The binder covers a largely helical, arginine-rich surface of nicotinic acid mononucleotide adenylyltransferase from Crateriforma, along with the loops beside it.

Target sequence: MLIQGQYQSGSLVFPGSFNPVHDGHLAMADVASRRYAVTVQPEISIANVDKPDIDDADLRRRLARVQRIGIPLVTRAARFLEKAACFPGCRFIIGADTALRLNDPAYANHCPRQRDDCIAKIQRHGCRFVVFGRLIGHTFQDATTLPLCQNLLAICDLVPESDFRIDISSTQLRSTRPDQSPP

Starting minibinder, 68 residues: MSKELREAIEEEIENLRSLIRKYERMLSKAGKAGGSKAELDLLFMIIRELSEKPSALAEILVEDEEEQ

Predicted complex (target, then binder):
Amino acid sequence: MLIQGQYQSGSLVFPGSFNPVHDGHLAMADVASRRYAVTVQPEISIANVDKPDIDDADLRRRLARVQRIGIPLVTRAARFLEKAACFPGCRFIIGADTALRLNDPAYANHCPRQRDDCIAKIQRHGCRFVVFGRLIGHTFQDATTLPLCQNLLAICDLVPESDFRIDISSTQLRSTRPDQSPP
Amino acid sequence: MSKELREAIEEEIENLRSLIRKYERMLSKAGKAGGSKAELDLLFMIIRELSEKPSALAEILVEDEEEQ
């Protein structure tokens, strides 16, 4: 369920906690935006927020900061099949970790049929994924090498390392800092 | 801060969001029409720079609420 914000049809939707927004988020949004010549809307889900001791100010601060990426969306949609119903026709910006979780039946009640049903539902909403690689230590894991099942791969646009390259990146995209989180 | 100032800041954020949406629509249209790299880069730059202001203003509002 979309709680706040106005979805712009066909835009890129960038789910995340954004606590905080870092240069990796900005770099992924920039590359994706240029690749498709559309803007990015960051999305924060509150579906799993069950702690009143996380004050509203912390969430509002995250929402203020994500405006650096674009005009934000707030949902009560924890799963991508739920997000896809909120954002028909969008491209979701995701990293390698998220793509692998979508592919793994362990995250669908250990049931490959339920995993496949979720993927089919996302596809029926007209949604796709834009998948970025990640830095593991000093080694970049290229999105094109991810072992994704055929039905998930069919709705993924895999961003190769060459498109996520130094000549279009800020100094942060070189990811030479050992403790820096990947984009 | 005064209620009047807070409301003015909230209005300014909304005005900036409206302006950003205008340029976002221009970016989308130019991208579909095969706009030049220079035109697309300019639109992207404008949107990125405009987006910094509402973020900063919104953080000020959050900080003020915490002090109240």
């Amino acid at each position: 369920m979309l709680i706040q914000g106005q979805y712009q049809s066909g835009s890129l939707v960038f789910p995340g906690s954004f606590n905080p927004v870092h240069d990796g988020h900005l770099a992924m949004a920039d590359v994706a935006s240029r690749r498709y010549a559309v803007t990015v809307q960051p999305e924060i889900s509150i579906a799993n927020v069950d702690k009143p001791d996380i004050d509203d100010a912390d969430l509002r601060r995250r929402l203020a900061r994500v405006q650096r990426i674009g005009i934000p969306l707030v949902t009560r949609a924890a799963r991508f099949l739920e997000k896809a119903a909120c954002f028909p026709g969008c491209r979701f910006i995701i990293g390698a970790d998220t793509a692998l979780r979508l592919n793994d039946p362990a995250y669908a009640n250990h049931c490959p049929r339920q995993r496949d049903d979720c993927i089919a539902k996302i596809q029926r909403h007209g949604c796709r994924f834009v998948v970025f690689g990640r830095l593991i230590g000093h080694t970049f894991q290229d999105a094109t090498t991810l072992p994704l099942c055929q039905n998930l791969l069919a709705i993924c646009d895999l961003v190769p390392e060459s498109d996520f390259r130094i000549d279009i990146s800020s100094t942060q995209l070189r990811s030479t800092r050992p403790d820096q989180s990947p984009p | 801060m005064s209620k009047e100032l807070r409301e003015a800041i909230e209005e300014e954020i909304e005005n900036l969001r409206s302006l950003i949406r205008k340029y976002e629509r221009m970016l989308s249209k130019a991208g579909k029409a095969g706009g030049s790299k220079a035109e697309l880069d300019l639109l992207f730059m404008i949107i990125r720079e405009l987006s910094e202001k509402p973020s900063a203003l919104a953080e000020i509002l959050v900080e003020d609420e915490e002090e109240q």

On the target, one helix presents Ser33 and Arg34, and another presents Arg60, Arg61, Ala64, Arg65, Gln67 and Arg68. Nearby loops add Gln8, Ala37, Val38, Thr39 and Ile71. The binder's second helix lies across the helical part, while its first helix mostly meets the loops.

Every structure and binding call here comes from prediction, not from measurement. Each variant is built on and compared with the parent sequence, meaning the best design so far, and all replacements are in the binder.

## Variant 1: Arg17→Asn

The way I see it, Arg17→Asn is a non-event for predicted binding. Arg17, on the first helix, hydrogen-bonds to the target's Gln67, whereas the shorter asparagine only grazes Gln67 and Ile71. That hydrogen bond seems to be worth little here, and the parent sequence stays.

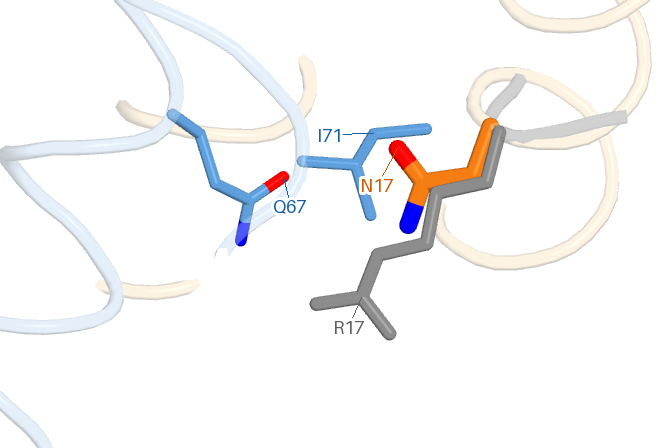
Arg17→Asn beside the target's Gln67 and Ile71, with the old side chain gray, the new one orange and target residues blue. Throughout, dashed lines are the polar contacts of just the one model drawn; only those that persist from model to model count as bonds in the text.

## Variant 2: Ser51→Asn and Glu52→Phe

My note on Ser51→Asn with Glu52→Phe: probably a better binder, as modelled. On the second helix, Asn51 keeps serine's contact with the target's Arg68 and adds a hydrogen bond to the backbone of Ile69. Phe52 gives up glutamate's salt bridge to Arg68 and rests against that arginine instead, a pairing that often suits aromatic rings. Either replacement could be responsible, and both enter the parent sequence.

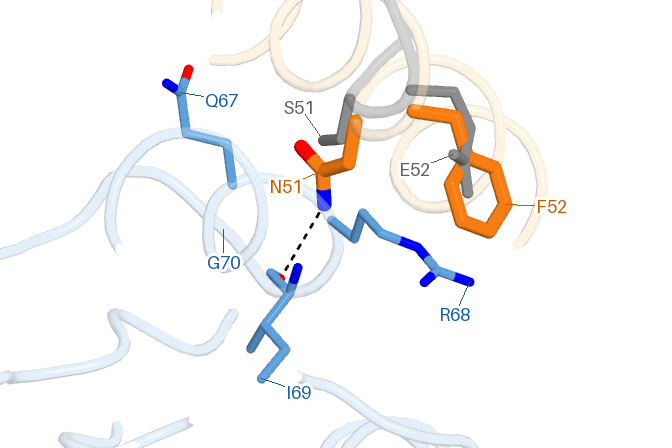
Ser51→Asn and Glu52→Phe with the target's Gln67, Arg68, Ile69 and Gly70.

## Variant 3: Glu65→Leu

Let's talk about Glu65→Leu. It is predicted to hurt binding badly. Glu65, near the end of the second helix, forms a salt bridge with the target's Arg60. With leucine there, the binder cannot be placed reliably. Losing the charge pair is a plausible cause, though there are no new contacts to inspect. Glu65 stays.

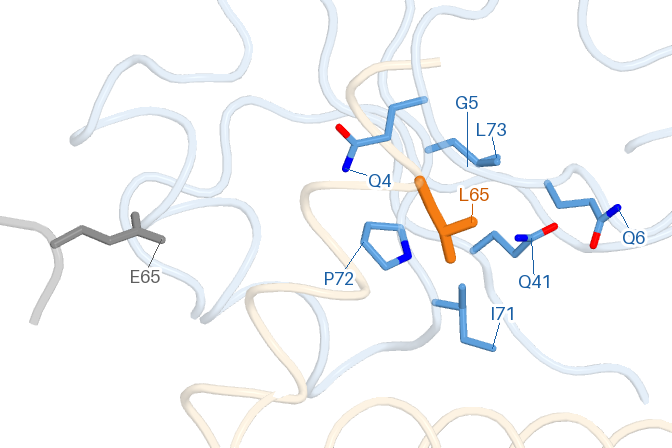
Glu65→Leu laid onto the parent's pose, with target residues including Gln6, Gln41, Ile71 and Pro72.

## Variant 4: Phe44→His

Here's my read on Phe44→His: probably a large loss in predicted affinity. Phe44, on the second helix, lies against the target's Ser33, Arg34 and Ala37, and the histidine variant finds no convincing position on the target. I suspect that a smaller, more polar ring covers this patch poorly. The replacement is dropped.

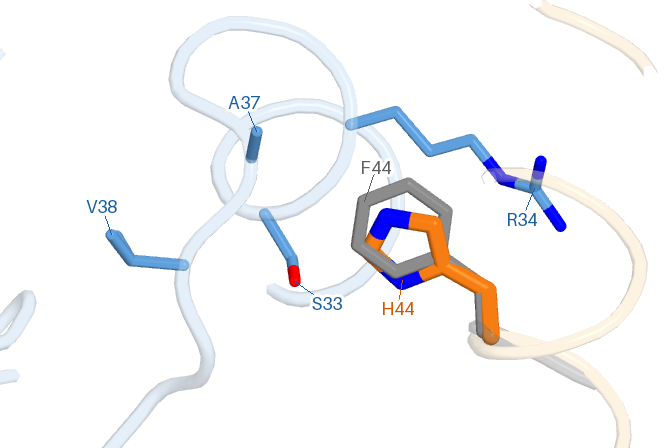
Phe44→His laid onto the parent's pose, beside the target's Ser33, Arg34, Ala37 and Val38.

## Variant 5: Glu24→Leu and Ala58→Leu

The way I see it, Glu24→Leu with Ala58→Leu is a loss for predicted binding. On the first helix, Leu24 still touches the target's Thr39 but lacks glutamate's hydrogen bond to Gln8. On the second, Leu58 extends alanine's contact with the target's Ala64 to include Gln67.

Elsewhere, the binder's Asn51 gains a hydrogen bond to Gln67 and its Pro54 settles against the same residue, while its Leu27 and Phe44 lose touch with the target's Val38 and Ala37, respectively. This variant alone cannot assign the blame, and the pair is set aside.

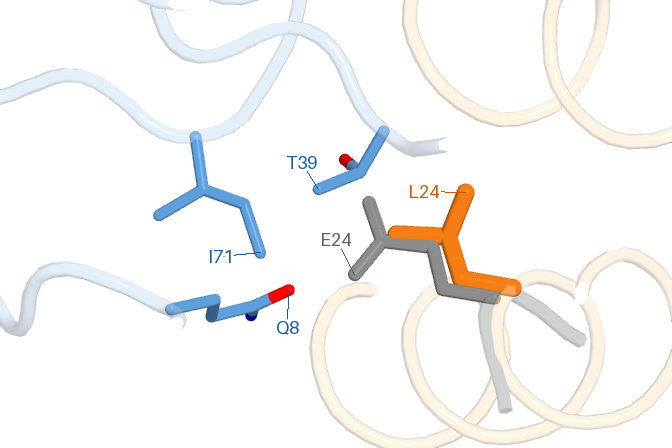
Glu24→Leu with the target's Gln8, Thr39 and Ile71.

## Variant 6: Ala58→Leu

My note on Ala58→Leu alone: expected to be a better binder. Like alanine, leucine sits against the target's Ala64, but it offers more nonpolar surface. The binder's Arg17 and Ile20 now meet the target's Ile71, and its Asn51 hydrogen-bonds to Gln67, suggesting a snugger fit of both helices. Leu58 joins the parent sequence, and the comparison points to Glu24→Leu as the liability in variant 5.

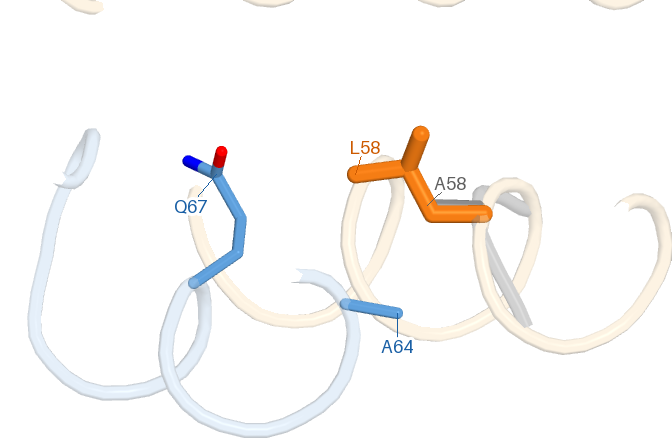
Ala58→Leu beside the target's Ala64 and Gln67.

## Variant 7: Glu24→Gln and Phe52→Met

Let's talk about Glu24→Gln with Phe52→Met. The pair hardly changes predicted binding. Gln24 stays against the target's Thr39 and hydrogen-bonds to it in place of Gln8, while Met52 takes over the ring's contact with the target's Arg68. The binder's Ile47 also reaches Thr39, and its Phe44 leaves Ala37. These look like even trades, and neither replacement is kept.

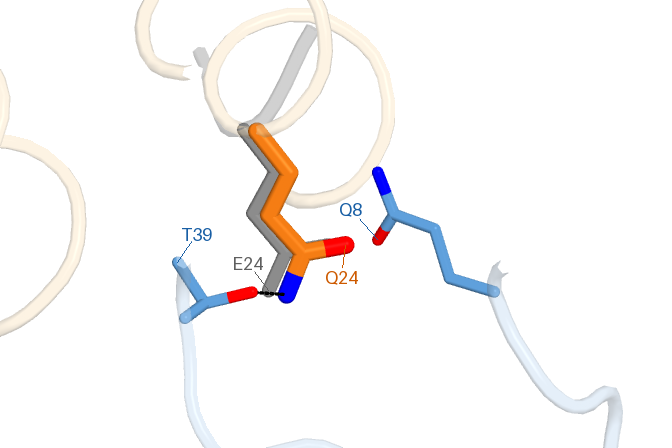
Glu24→Gln with the target's Gln8 and Thr39.

## Variant 8: Pro54→Ala

Here's my read on Pro54→Ala: probably a gain in computed affinity. Both residues touch the target's Gln67. The binder's Glu59 gains contact with the target's Ala64, while its Arg48 loses a salt bridge to Asp30. The contacts give no clear explanation, but proline interrupts helical hydrogen bonding, so alanine may steady the second helix. Ala54 is carried forward.

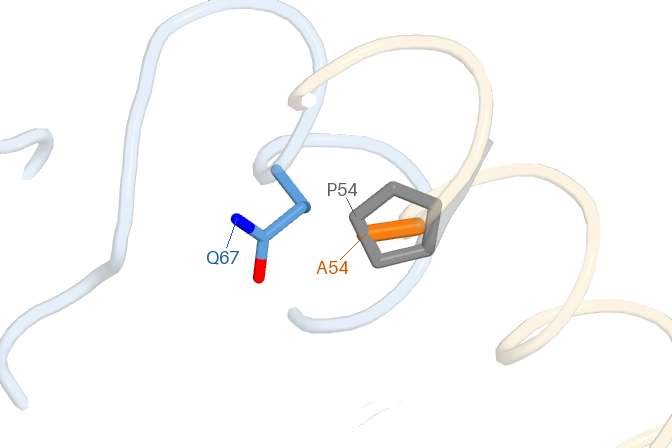
Pro54→Ala next to the target's Gln67.

## Variant 9: Phe44→Ile and Ser55→Lys

The way I see it, Phe44→Ile with Ser55→Lys is a heavy loss for predicted binding. In the parent sequence, Phe44 covers the target's Ser33, Arg34 and Ala37. Ser55, midway along the second helix, hydrogen-bonds to the target's backbone at Ala64 and nestles against Gln67 and Arg68.

The variant sits differently, and neither new residue holds a lasting contact. Isoleucine lacks the flat ring and lysine may be too long for serine's place, but their effects cannot be separated. Both are dropped.

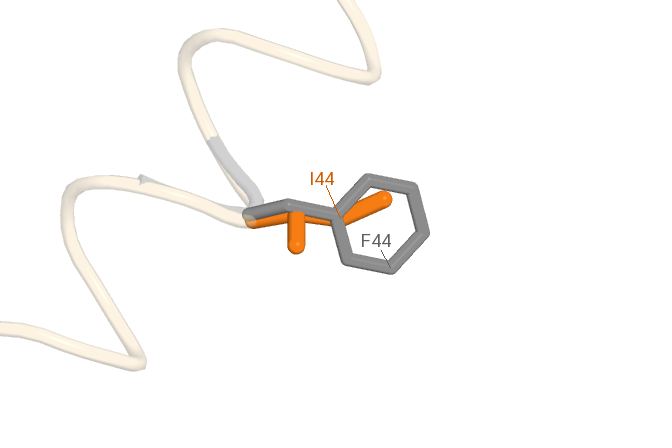
Phe44→Ile with the old binder laid onto the new pose, where no target residue is close enough to draw.

## Variant 10: Phe44→Lys and Ser55→Thr

My note on Phe44→Lys with Ser55→Thr: predicted to be a far worse binder. The binder again shifts position, and the new residues form nothing stable in place of Phe44's packing and Ser55's backbone hydrogen bond. Lysine could be repelled by the target's Arg34, and threonine's extra methyl could crowd a close fit. Either may matter, and the parent sequence stands.

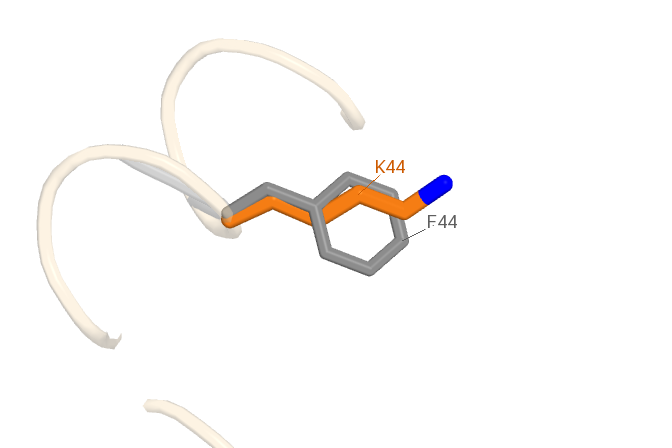
Phe44→Lys with the old binder laid onto the new pose and no target residue near enough to show.

## Variant 11: Asn51→Glu and Glu59→Pro

Let's talk about Asn51→Glu with Glu59→Pro. The pair sharply weakens modelled binding. Asn51 normally hydrogen-bonds to the target's Gln67 and touches Arg68, while Glu59 lies against the target's Ala64 and Arg65, forming a salt bridge with the latter. The variant has no trustworthy placement. Proline removes a charge and may distort the second helix, and glutamate cannot donate hydrogen bonds as asparagine's side chain can. Neither is tested alone, and neither is kept.

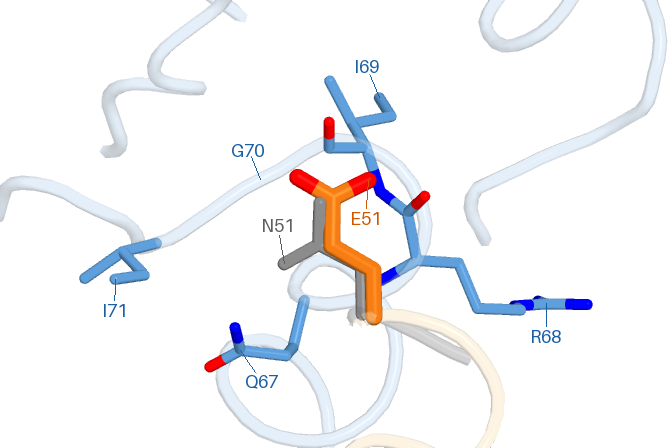
Asn51→Glu laid onto the parent's pose, with the target's Gln67 through Ile71.

## Variant 12: Arg6→Gly and Phe52→Leu

Here's my read on Arg6→Gly with Phe52→Leu: probably no real difference in predicted affinity. Glycine removes a first-helix positive charge near the target's Arg60 and makes no consistent contact itself. Leu52 still leans on the target's Arg68, although the binder's Asn51 no longer does. Any relief from repulsion is apparently small or offset, and the parent sequence is unchanged.

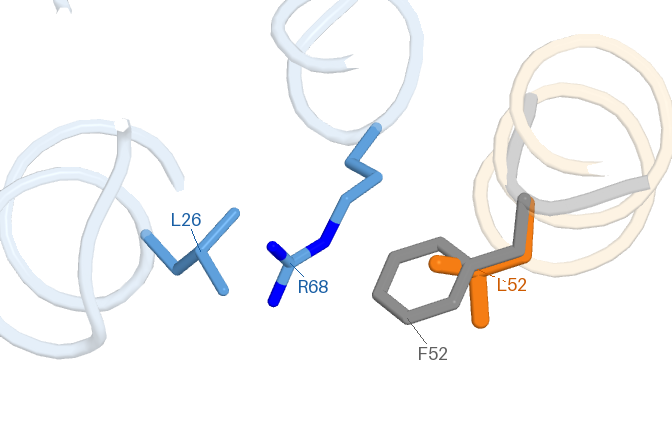
Phe52→Leu with the target's Leu26 and Arg68.

## Variant 13: Phe44→Leu and Leu58→Ala

The way I see it, Phe44→Leu with Leu58→Ala is a large loss for computed binding. Leu44 reaches the target's Ser33 and Arg34 but no longer Ala37. Ala58 keeps the target's Ala64 but gives up Gln67, as do the binder's Asn51 and Ala54. Undoing the gain of variant 6 likely contributes, so I cannot pin the whole loss on the missing ring. Phe44 and Leu58 stay.

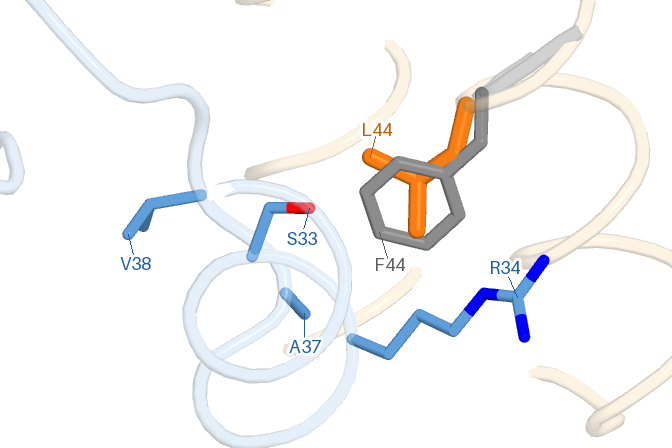
Phe44→Leu beside the target's Ser33, Arg34, Ala37 and Val38.

## Variant 14: Glu24→Ser and Met45→Ser

My note on Glu24→Ser with Met45→Ser: probably a better binder, by prediction. In the current parent sequence, Glu24 simply touches the target's Thr39, and serine adds a hydrogen bond to it. Position 45, on the second helix, has no lasting target contact before or after. The binder's Asn51 regains its bond to the Ile69 backbone, while its Phe44 slips off Ala37.

A small hydroxyl may suit Thr39, but Gln24 also bonded there without a gain, and an indirect effect of Ser45 remains possible. Both serines enter the parent sequence.

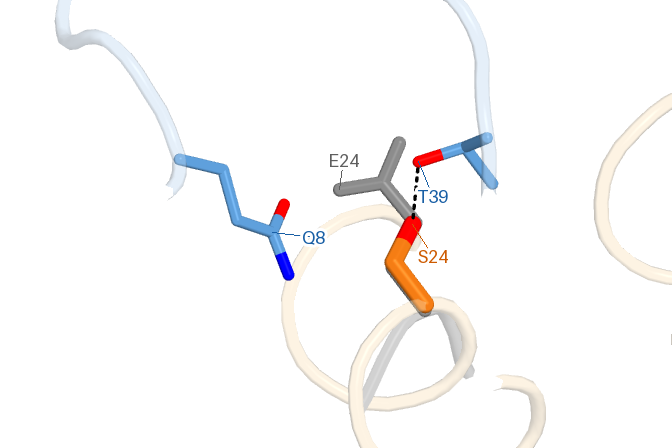
Glu24→Ser with the target's Gln8 and Thr39.

## Variant 15: Leu27→Tyr and Gly31→Ala

Let's talk about Leu27→Tyr with Gly31→Ala. These first-helix replacements leave predicted binding about the same. Tyr27 covers the target's Ala37 and Val38 as leucine does, and position 31 only brushes Ala37 either way.

The binder's Ser28 gains a hydrogen bond to the Ala37 backbone, and the target's Asp30 picks up contact with Phe44 and a salt bridge with Arg48. Perhaps offsetting this, the binder's Arg21 leaves Ile71 and its Asn51 loses the Ile69 bond. Neither replacement is retained.

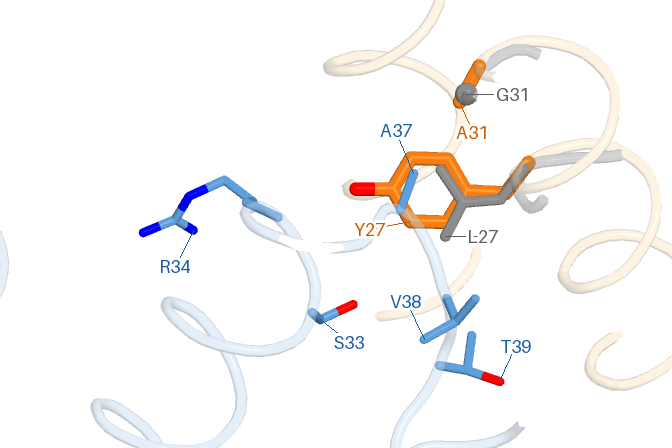
Leu27→Tyr and Gly31→Ala with the target's Ser33, Arg34, Ala37, Val38 and Thr39.

## Variant 16: Glu66→Leu

Here's my read on Glu66→Leu: probably no real change in modelled affinity. At the end of the second helix, a salt bridge with the target's Arg61 gives way to packing against Ala57 and Arg61. The binder's Glu63 takes over the bridge, which may cushion the change, and its Arg6 is no longer near the target's Arg60. Glu66 stays.

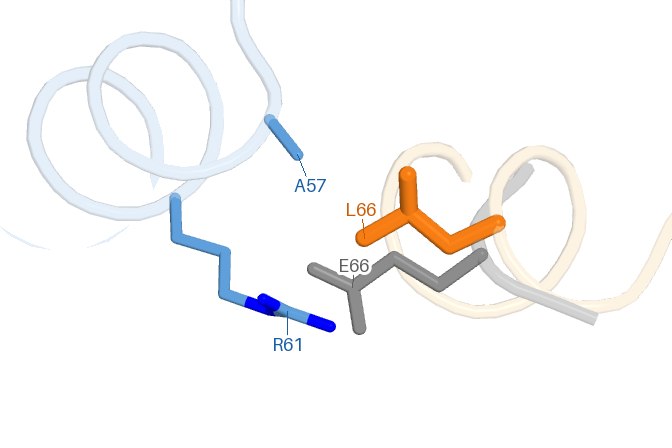
Glu66→Leu beside the target's Ala57 and Arg61.

## Variant 17: Arg25→Lys

The way I see it, Arg25→Lys is a non-event for predicted binding. Arg25, on the first helix, has no regular partner on the target, and lysine merely skims the target's Gln8. The binder's Arg6 again moves clear of Arg60 without evident benefit. A swap that conserves charge at the rim seems to matter little, and it is not adopted.

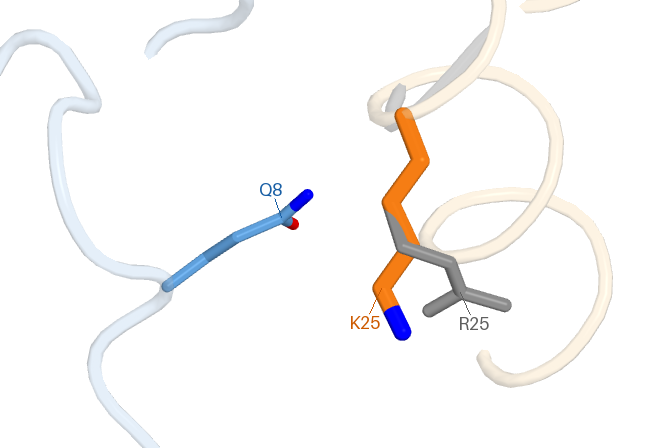
Arg25→Lys near the target's Gln8.

## What this target wants

The best design is variant 14, predicted to bind far better than the start, with a confidently modelled interface. It carries Glu24→Ser, Met45→Ser, Ser51→Asn, Glu52→Phe, Pro54→Ala and Ala58→Leu.

Final sequence: MSKELREAIEEEIENLRSLIRKYSRMLSKAGKAGGSKAELDLLFSIIRELNFKASALLEILVEDEEEQ

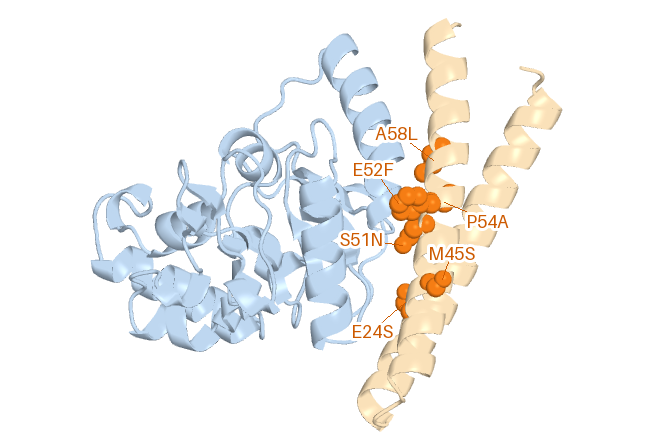
The final complex, with the target pale blue, the binder pale orange and side chains that differ from the start as orange spheres.

The predictions favor an uninterrupted second helix fitted against the target's Ala64, Gln67 and Arg68. The clearest evidence is for alanine at binder position 54 and leucine at 58, each an improvement alone. Asn51 and the small Ser55 supply hydrogen bonds to the target's backbone, though neither is tested in isolation. Position 52 accepts a sizeable nonpolar side chain against Arg68, with phenylalanine, methionine and leucine faring similarly in paired replacements.

They also favor keeping Phe44 against the target's Ser33 and Arg34. Every variant without it does far worse, although only histidine is tried alone. Acidic binder residues meet the target's arginines: Asp41 with Arg34, Glu59 with Arg65, Glu65 with Arg60 and Glu66 with Arg61. Of the last two, only Glu66 tolerates leucine.

On the first helix, the favored design sets Ser24 against the target's Thr39, Leu27 against Ala37 and Val38, and Ile20 against Ile71, while binder positions 17 and 25 appear forgiving. The predictions argue against replacing Phe44 and against leucine at 24 or 65. Less certainly, since these come only in pairs, they also discourage enlarging Ser55, placing an acid at 51 or putting proline at 59.